# Reading a nanobody interface on an HxlR-family regulator

The surface this nanobody covers is mostly helical, with nonpolar and charged side chains side by side and a few loop residues nearby. It belongs to an HxlR-family transcriptional regulator from Actinomycetes, and the sequence may represent one domain of that protein.

Target sequence: MLQNITGRWGVLVLAALADGTCRFSELRRHIDGVSERMLSQTLQNLERDGLVRRNVLTTIPPHVEYSLTGLGSRITEPLLALITLVEESVPEIVAAQTRHDRAG

Starting nanobody: QVQLQESGGGLVQPGGSLRLSCAASGWPFSHYEDNWVRQAPGEGREWVSSIFSRSGRTYYADSVKGRFTIARDNVKNTLYLLMDSLKSDDTAVYYCARTNIILRIFGQNSESWGQGTQVTVSS

The two are predicted to dock like this:
Amino acid sequence: MLQNITGRWGVLVLAALADGTCRFSELRRHIDGVSERMLSQTLQNLERDGLVRRNVLTTIPPHVEYSLTGLGSRITEPLLALITLVEESVPEIVAAQTRHDRAG
Amino acid sequence: QVQLQESGGGLVQPGGSLRLSCAASGWPFSHYEDNWVRQAPGEGREWVSSIFSRSGRTYYADSVKGRFTIARDNVKNTLYLLMDSLKSDDTAVYYCARTNIILRIFGQNSESWGQGTQVTVSS
Repeated sequence: MLQNITGRWGVLVLAALADGTCRFSELRRHIDGVSERMLSQTLQNLERDGLVRRNVLTTIPPHVEYSLTGLGSRITEPLLALITLVEESVPEIVAAQTRHDRAG
Repeated sequence: QVQLQESGGGLVQPGGSLRLSCAASGWPFSHYEDNWVRQAPGEGREWVSSIFSRSGRTYYADSVKGRFTIARDNVKNTLYLLMDSLKSDDTAVYYCARTNIILRIFGQNSESWGQGTQVTVSS
């Protein structure tokens, strides 16, 4: 379960869906480098974990959308907050790395 | 893809004020770092200021601290740079740039840039 939300594709899917409901093609277009197979597997794993909902609005023509569940939103929020904290802390992290490398 | 367009540049006297705007459109995402970067004639690009979308934390180059203010209007999806006490060496093309923080962590191309707006501070 944690592997599904902390891997590259899981994070990118959850982040995209935090911004709103998406079709498969919209996700594929906006997640650079993801294959159709990788995206489908990621969505399936997240759906199985109860974090993503697959909504079939019509079948002819097919209209399928993906969104975060309530649980998905609750998990995604701290995940993205952690990412933001790390990015804001880069100057301090680089300074610590420099001190370590000079000592070693 | 996010599209960025700057506006509000112009000619201003030393000591004057100016407000730059950067309108964002395209794919919405909520985890980004917005930057103002400037380029004077014949020089490289110089980072000016940053704001982080989630925390709202701001950062400034020493050369502009106390004179410039970065801000965002989330309703209008617009980034601002309020420039006070302008000096002749503030003359440059000012660019806004947005970095997708999520893509950056995974080492992917994460930046979108505007076309720039000219600010000229006449002596």

Every structure and binding outcome here comes from computation, not from experiment. Numbering runs sequentially along each chain rather than following an antibody scheme, and residues belong to the binder unless marked as the target's. Each variant is made from and compared with the parent sequence, meaning the best design so far.

## 1. I102V/F106S

Q: Is I102V/F106S likely to strengthen binding?

A: No, it is predicted to weaken it greatly. In the parent sequence's CDR3, I102 rests against target L12, A15 and I83, and F106 against target R8 and V11. The variant has no reliable modelled placement and is set aside. Lost nonpolar bulk is a plausible cause, but neither mutation can be blamed alone.

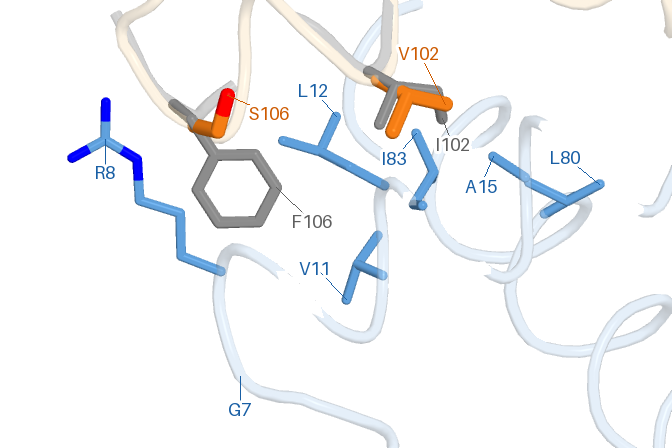
I102V/F106S near target R8, V11, L12, A15 and I83, with old side chains gray, new ones orange and target residues blue. The close-ups each come from a single predicted structure, whose polar contacts are dashed; the text counts only contacts that most of the models share.

## 2. L103T

Q: Is the L103T variant worth synthesizing for tighter binding?

A: Probably not; predicted binding looks unchanged. Threonine meets target L12 as the CDR3 leucine does, and Q108 now touches L12 too. A smaller, more polar side chain seems tolerable here, but L103 stays.

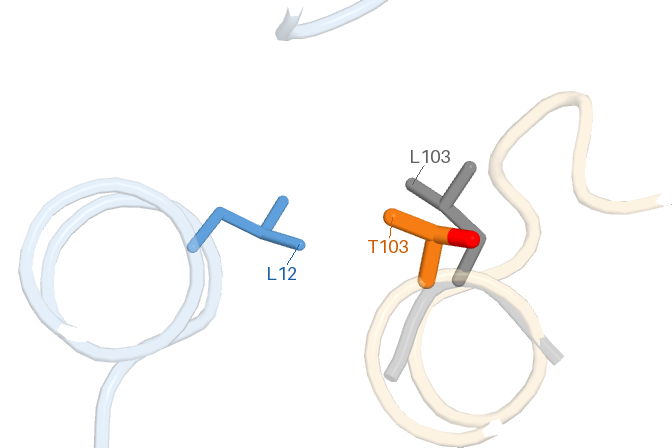
L103T beside target L12.

## 3. I105N/Q108H

Q: Consider I105N/Q108H. Does it raise, lower or preserve binding?

A: It is predicted to preserve it. In CDR3, N105 retains isoleucine's contacts with target I83 and E87 and adds a hydrogen bond to E87. H108 keeps glutamine's hydrogen bond to the target D32 backbone, while bonding to target R8 and touching W9. The added contacts bring no net benefit, and neither mutation is carried forward.

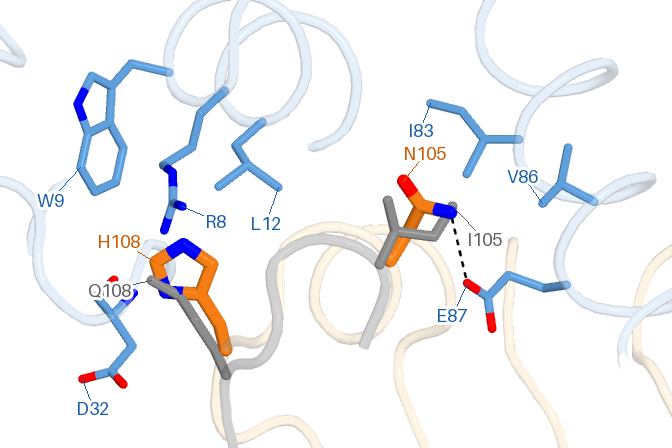
I105N/Q108H with target R8, W9, D32, I83 and E87.

## 4. I101R/F106T

Q: Would I101R/F106T make the binder better?

A: Probably not; it looks far worse. In the parent sequence, I101 lies against target E87 and F106 against target R8 and V11, whereas the variant cannot be placed with confidence. Arginine might in principle pair with glutamate, but no such pairing can be established. The mutations' effects are inseparable here, and both are dropped.

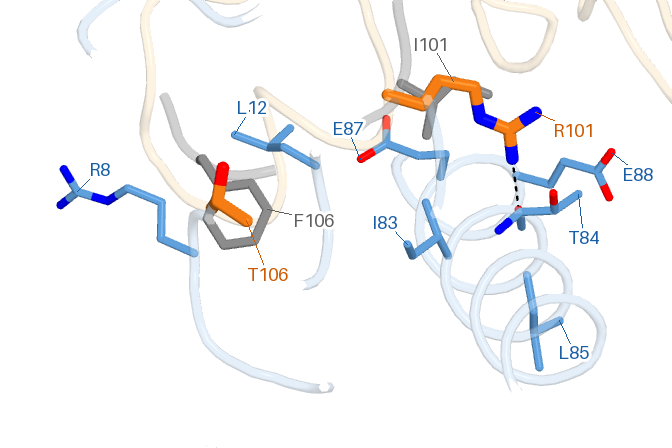
I101R/F106T with target R8, L12, I83, E87 and E88.

## 5. F29W

Q: Would you keep the F29W variant or drop it?

A: Either way, predicted binding doesn't shift. F29 in CDR1 only grazes target D19, while the larger tryptophan reaches target A15 and A16. Covering these alanines apparently adds little, so the parent sequence stands.

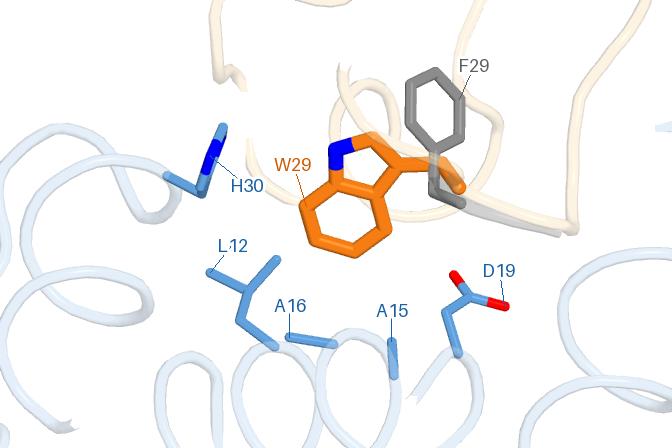
F29W near target A15, A16 and D19.

## 6. F106E

Q: How does F106E affect affinity for the target?

A: Predicted affinity decreases. The ring that lies against target R8 and V11 gives way to a carboxylate, and no dependable bound arrangement emerges. This single mutation suggests that nonpolar contact suits position 106 better than a charge complementary to target R8. F106 stays.

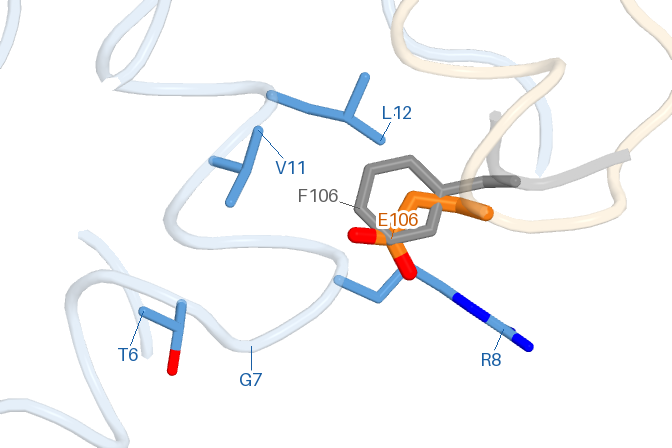
F106E near target R8, V11 and L12.

## 7. S30R

Q: Is S30R likely to strengthen binding?

A: No, it is expected to be neutral. This CDR1 position keeps its backbone hydrogen bond to target D19, while serine's side-chain bond to D19 becomes a salt bridge. The two polar interactions may be worth about the same, and S30 is retained.

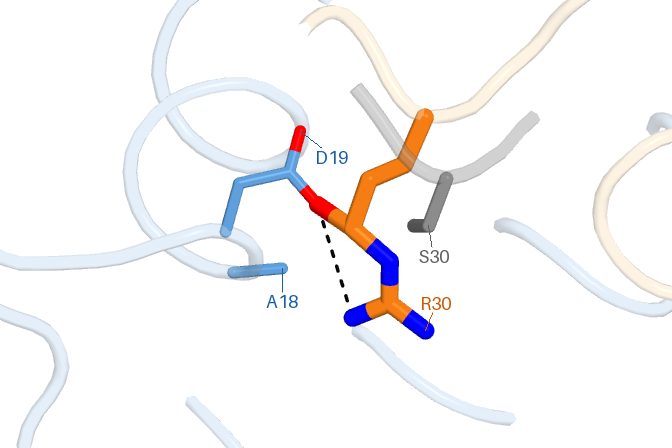
S30R beside target A18 and D19.

## 8. L103V

Q: If the goal is tighter binding, is L103V worth making?

A: Probably not; computed binding is about the same. Valine, like leucine and threonine, touches target L12, which suggests that this contact does not depend on a precise shape. The parent sequence is unchanged.

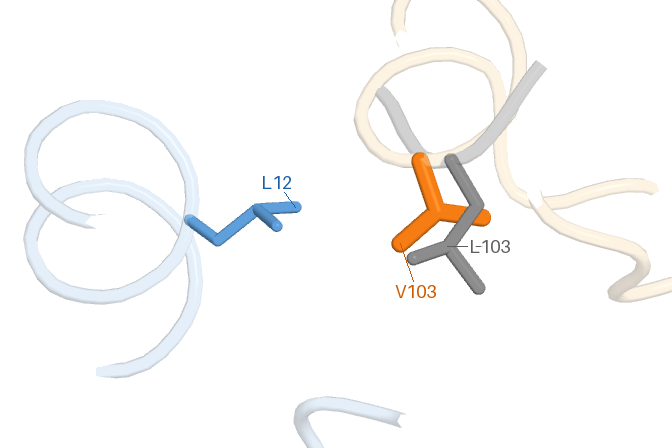
L103V beside target L12.

## 9. R104L

Q: Consider R104L. Does binding rise, fall or hold?

A: It is predicted to fall sharply. R104 in CDR3 forms a salt bridge with target E87, which leucine cannot supply, and the variant has no convincing position on the target. The charge pair probably helps anchor the loop, and R104 stays.

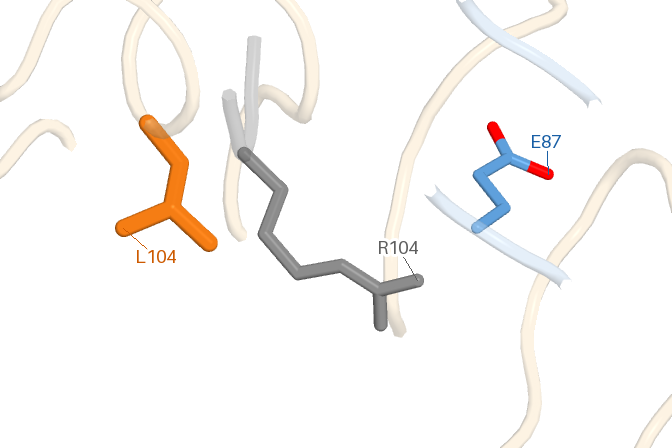
R104L with target E87.

## 10. P28N/I105F

Q: Would P28N/I105F make the binder better?

A: Probably, yes. F105 keeps isoleucine's contacts with target I83 and E87 and extends to V86. In CDR1, P28 only brushes target D19, and N28 makes no lasting contact. Elsewhere, R54 loses its salt bridge with target E77. Broader coverage of the helix by the ring could explain the gain, although neither mutation is tested alone. Both enter the parent sequence.

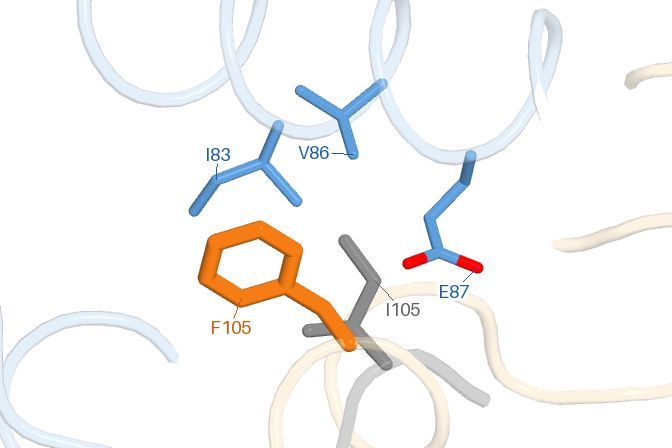
I105F with target I83, V86 and E87.

## 11. R54D

Q: Should the R54D variant be kept or dropped?

A: Keep it; predicted binding improves. R54 in CDR2 has no steady partner by this point, whereas aspartate touches and hydrogen-bonds to target T84. The short side chain seems to fit well enough to offset the like charge of nearby target E88. CDR3 also adjusts: L103 trades target L12 for H30, F106 gains target I83, and Q108 gains target L12. D54 is carried forward.

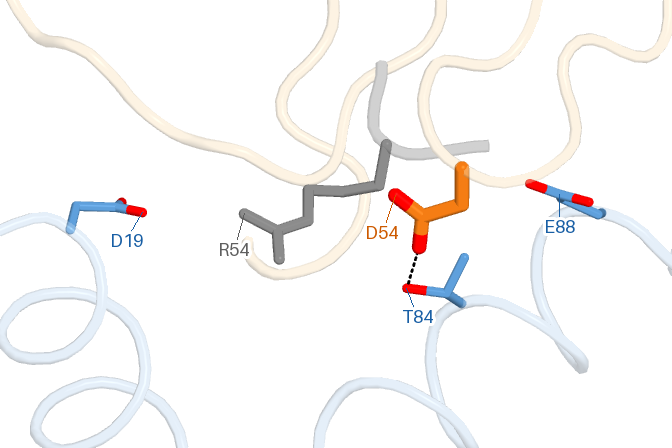
R54D with target D19, T84 and E88.

## 12. F106L

Q: What effect does F106L have on affinity?

A: Affinity is expected to decrease. Phenylalanine now spans target R8, V11, L12 and I83, but leucine reaches only V11 and L12. L103 also loses target H30. Being nonpolar is apparently insufficient without the ring's breadth, so F106 remains.

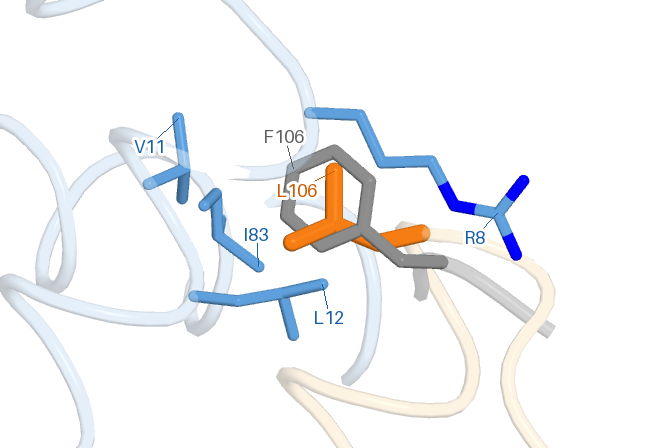
F106L among target R8, V11, L12 and I83.

## 13. W27F

Q: Is W27F likely to tighten binding?

A: No, it is predicted to make little difference. The CDR1 tryptophan lies against target A16, C22 and H30, while phenylalanine meets target D19 instead. The contacts do not explain why this exchange costs so little. W27 stays.

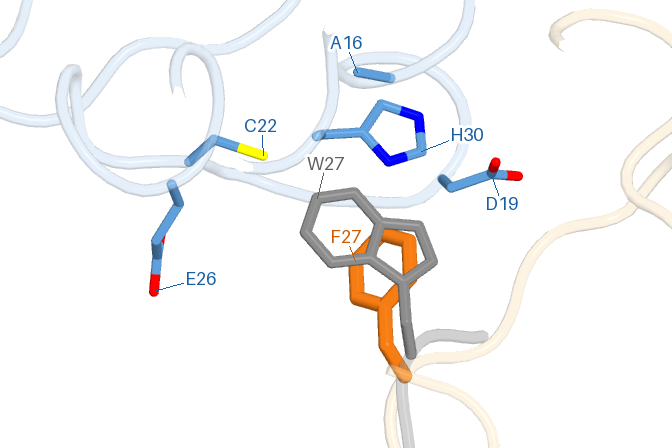
W27F with target A16, D19, C22 and H30.

## 14. F105H

Q: Is the F105H variant worth synthesizing to gain affinity?

A: No, its predicted binding is weaker. Histidine keeps target I83 and E87 and hydrogen-bonds to E87, but loses V86. L103 also leaves target H30, and D54 is no longer close to target E88. Of the side chains tried at 105, only phenylalanine reaches target V86, and a polar bond seems a poor substitute. F105 is retained.

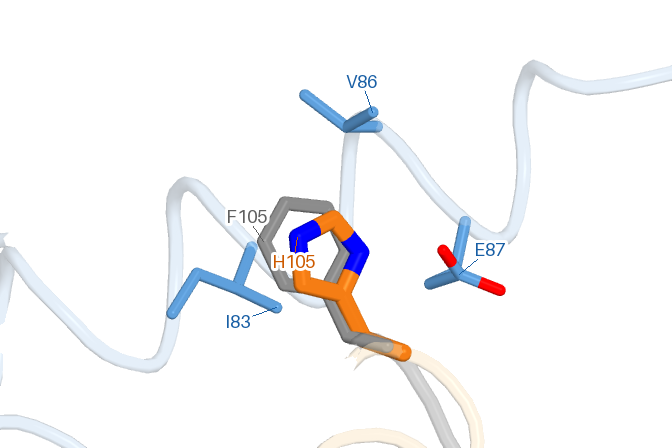
F105H beside target I83, V86 and E87.

## 15. F52N

Q: Consider F52N. Does it raise, lower or preserve binding?

A: It lowers predicted binding. Both CDR2 side chains touch target E88. Meanwhile H31 gains target T84, I102 gains target A15, and D54 no longer sits near the charge of target E88. These contacts do not account for the decline, though the smaller side chain may bury less surface. F52 stays.

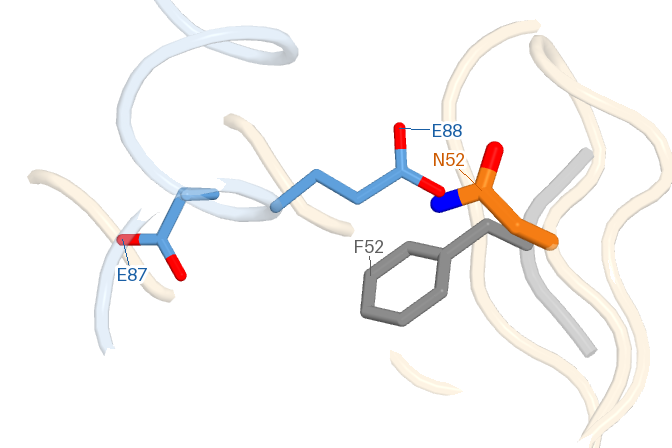
F52N near target E87 and E88.

## 16. I101L

Q: Would I101L improve the binder?

A: Probably, yes. Isoleucine contacts target T84 and E87, while leucine contacts E87 and E88. W27 gains target D19 and H31 gains target T84. D54 exchanges its hydrogen bond to target T84 for a backbone bond to E88, and S30 loses its backbone bond to target D19. Moving the side-chain branch may let the loops settle more favorably. L101 joins the parent sequence.

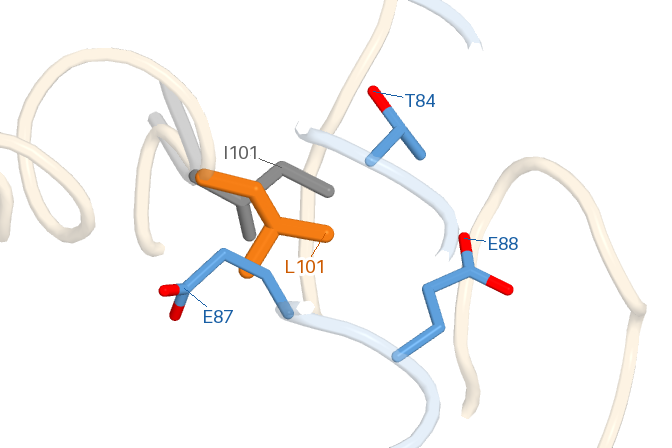
I101L with target T84, E87 and E88.

## 17. Q108K

Q: Would you keep the Q108K variant or drop it?

A: Drop it; modelled binding suffers. Glutamine touches target L12, I31 and D32 and hydrogen-bonds to the D32 backbone. Lysine instead lies against target W9, close to positively charged R8. Although S30 regains hydrogen bonds to target D19, some packing by W27, L101 and F106 disappears. The lost backbone bond and charge repulsion may both contribute.

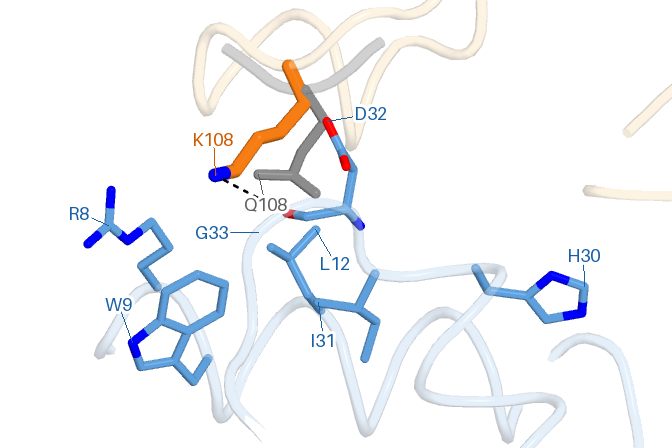
Q108K with target R8, W9, L12, I31 and D32.

## 18. Q108W

Q: How does Q108W affect affinity for the target?

A: Predicted affinity drops steeply. Tryptophan rests on target R8 and W9, giving up glutamine's contacts with target L12, I31 and D32. In CDR1, F29 gains target L12, A15 and A16, but W27 loses target D19 and H31 loses its hydrogen bond to target T84. The bulky ring may shift the binder as well as forfeit the backbone bond. Q108 stays.

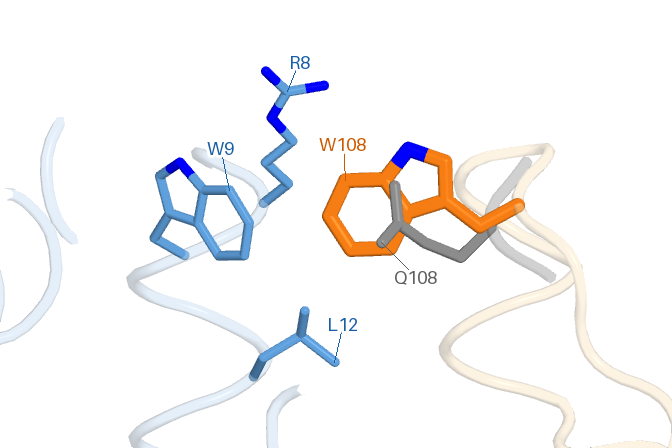
Q108W near target R8, W9 and L12, with the old binder superimposed on the new pose.

## What this target wants from a binder

The best design carries P28N/R54D/I101L/I105F. It is predicted to bind far better than the start, with a confidently modelled interface.

Final sequence: QVQLQESGGGLVQPGGSLRLSCAASGWNFSHYEDNWVRQAPGEGREWVSSIFSDSGRTYYADSVKGRFTIARDNVKNTLYLLMDSLKSDDTAVYYCARTNLILRFFGQNSESWGQGTQVTVSS

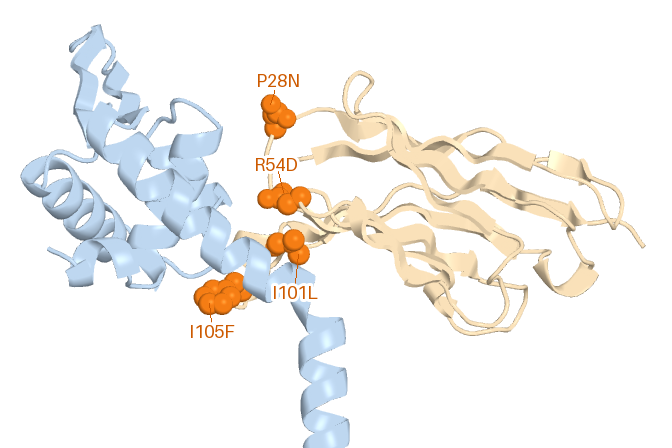
The whole final complex, with the target pale blue, the binder pale orange and side chains that differ from the start as orange spheres.

The predictions favor an interface built around CDR3. They call for phenylalanine at 106 across target R8, V11, L12 and I83, phenylalanine at 105 reaching target V86, and arginine at 104 paired with target E87. Leucine is preferred to isoleucine at 101. Position 108 appears to need a hydrogen bond to the target D32 backbone, which glutamine supplies, as does histidine in a neutral double mutant.

In CDR2, the predictions favor an aromatic ring at 52 and aspartate over arginine at 54, beside target T84 and E88. Positions 27, 29, 30 and 103 tolerate the mutations tried without benefiting from them.

The changes to avoid, by these predictions, are removing the ring at 52 or 106, replacing F105 with histidine, losing the positive charge at 104, and placing lysine or tryptophan at 108.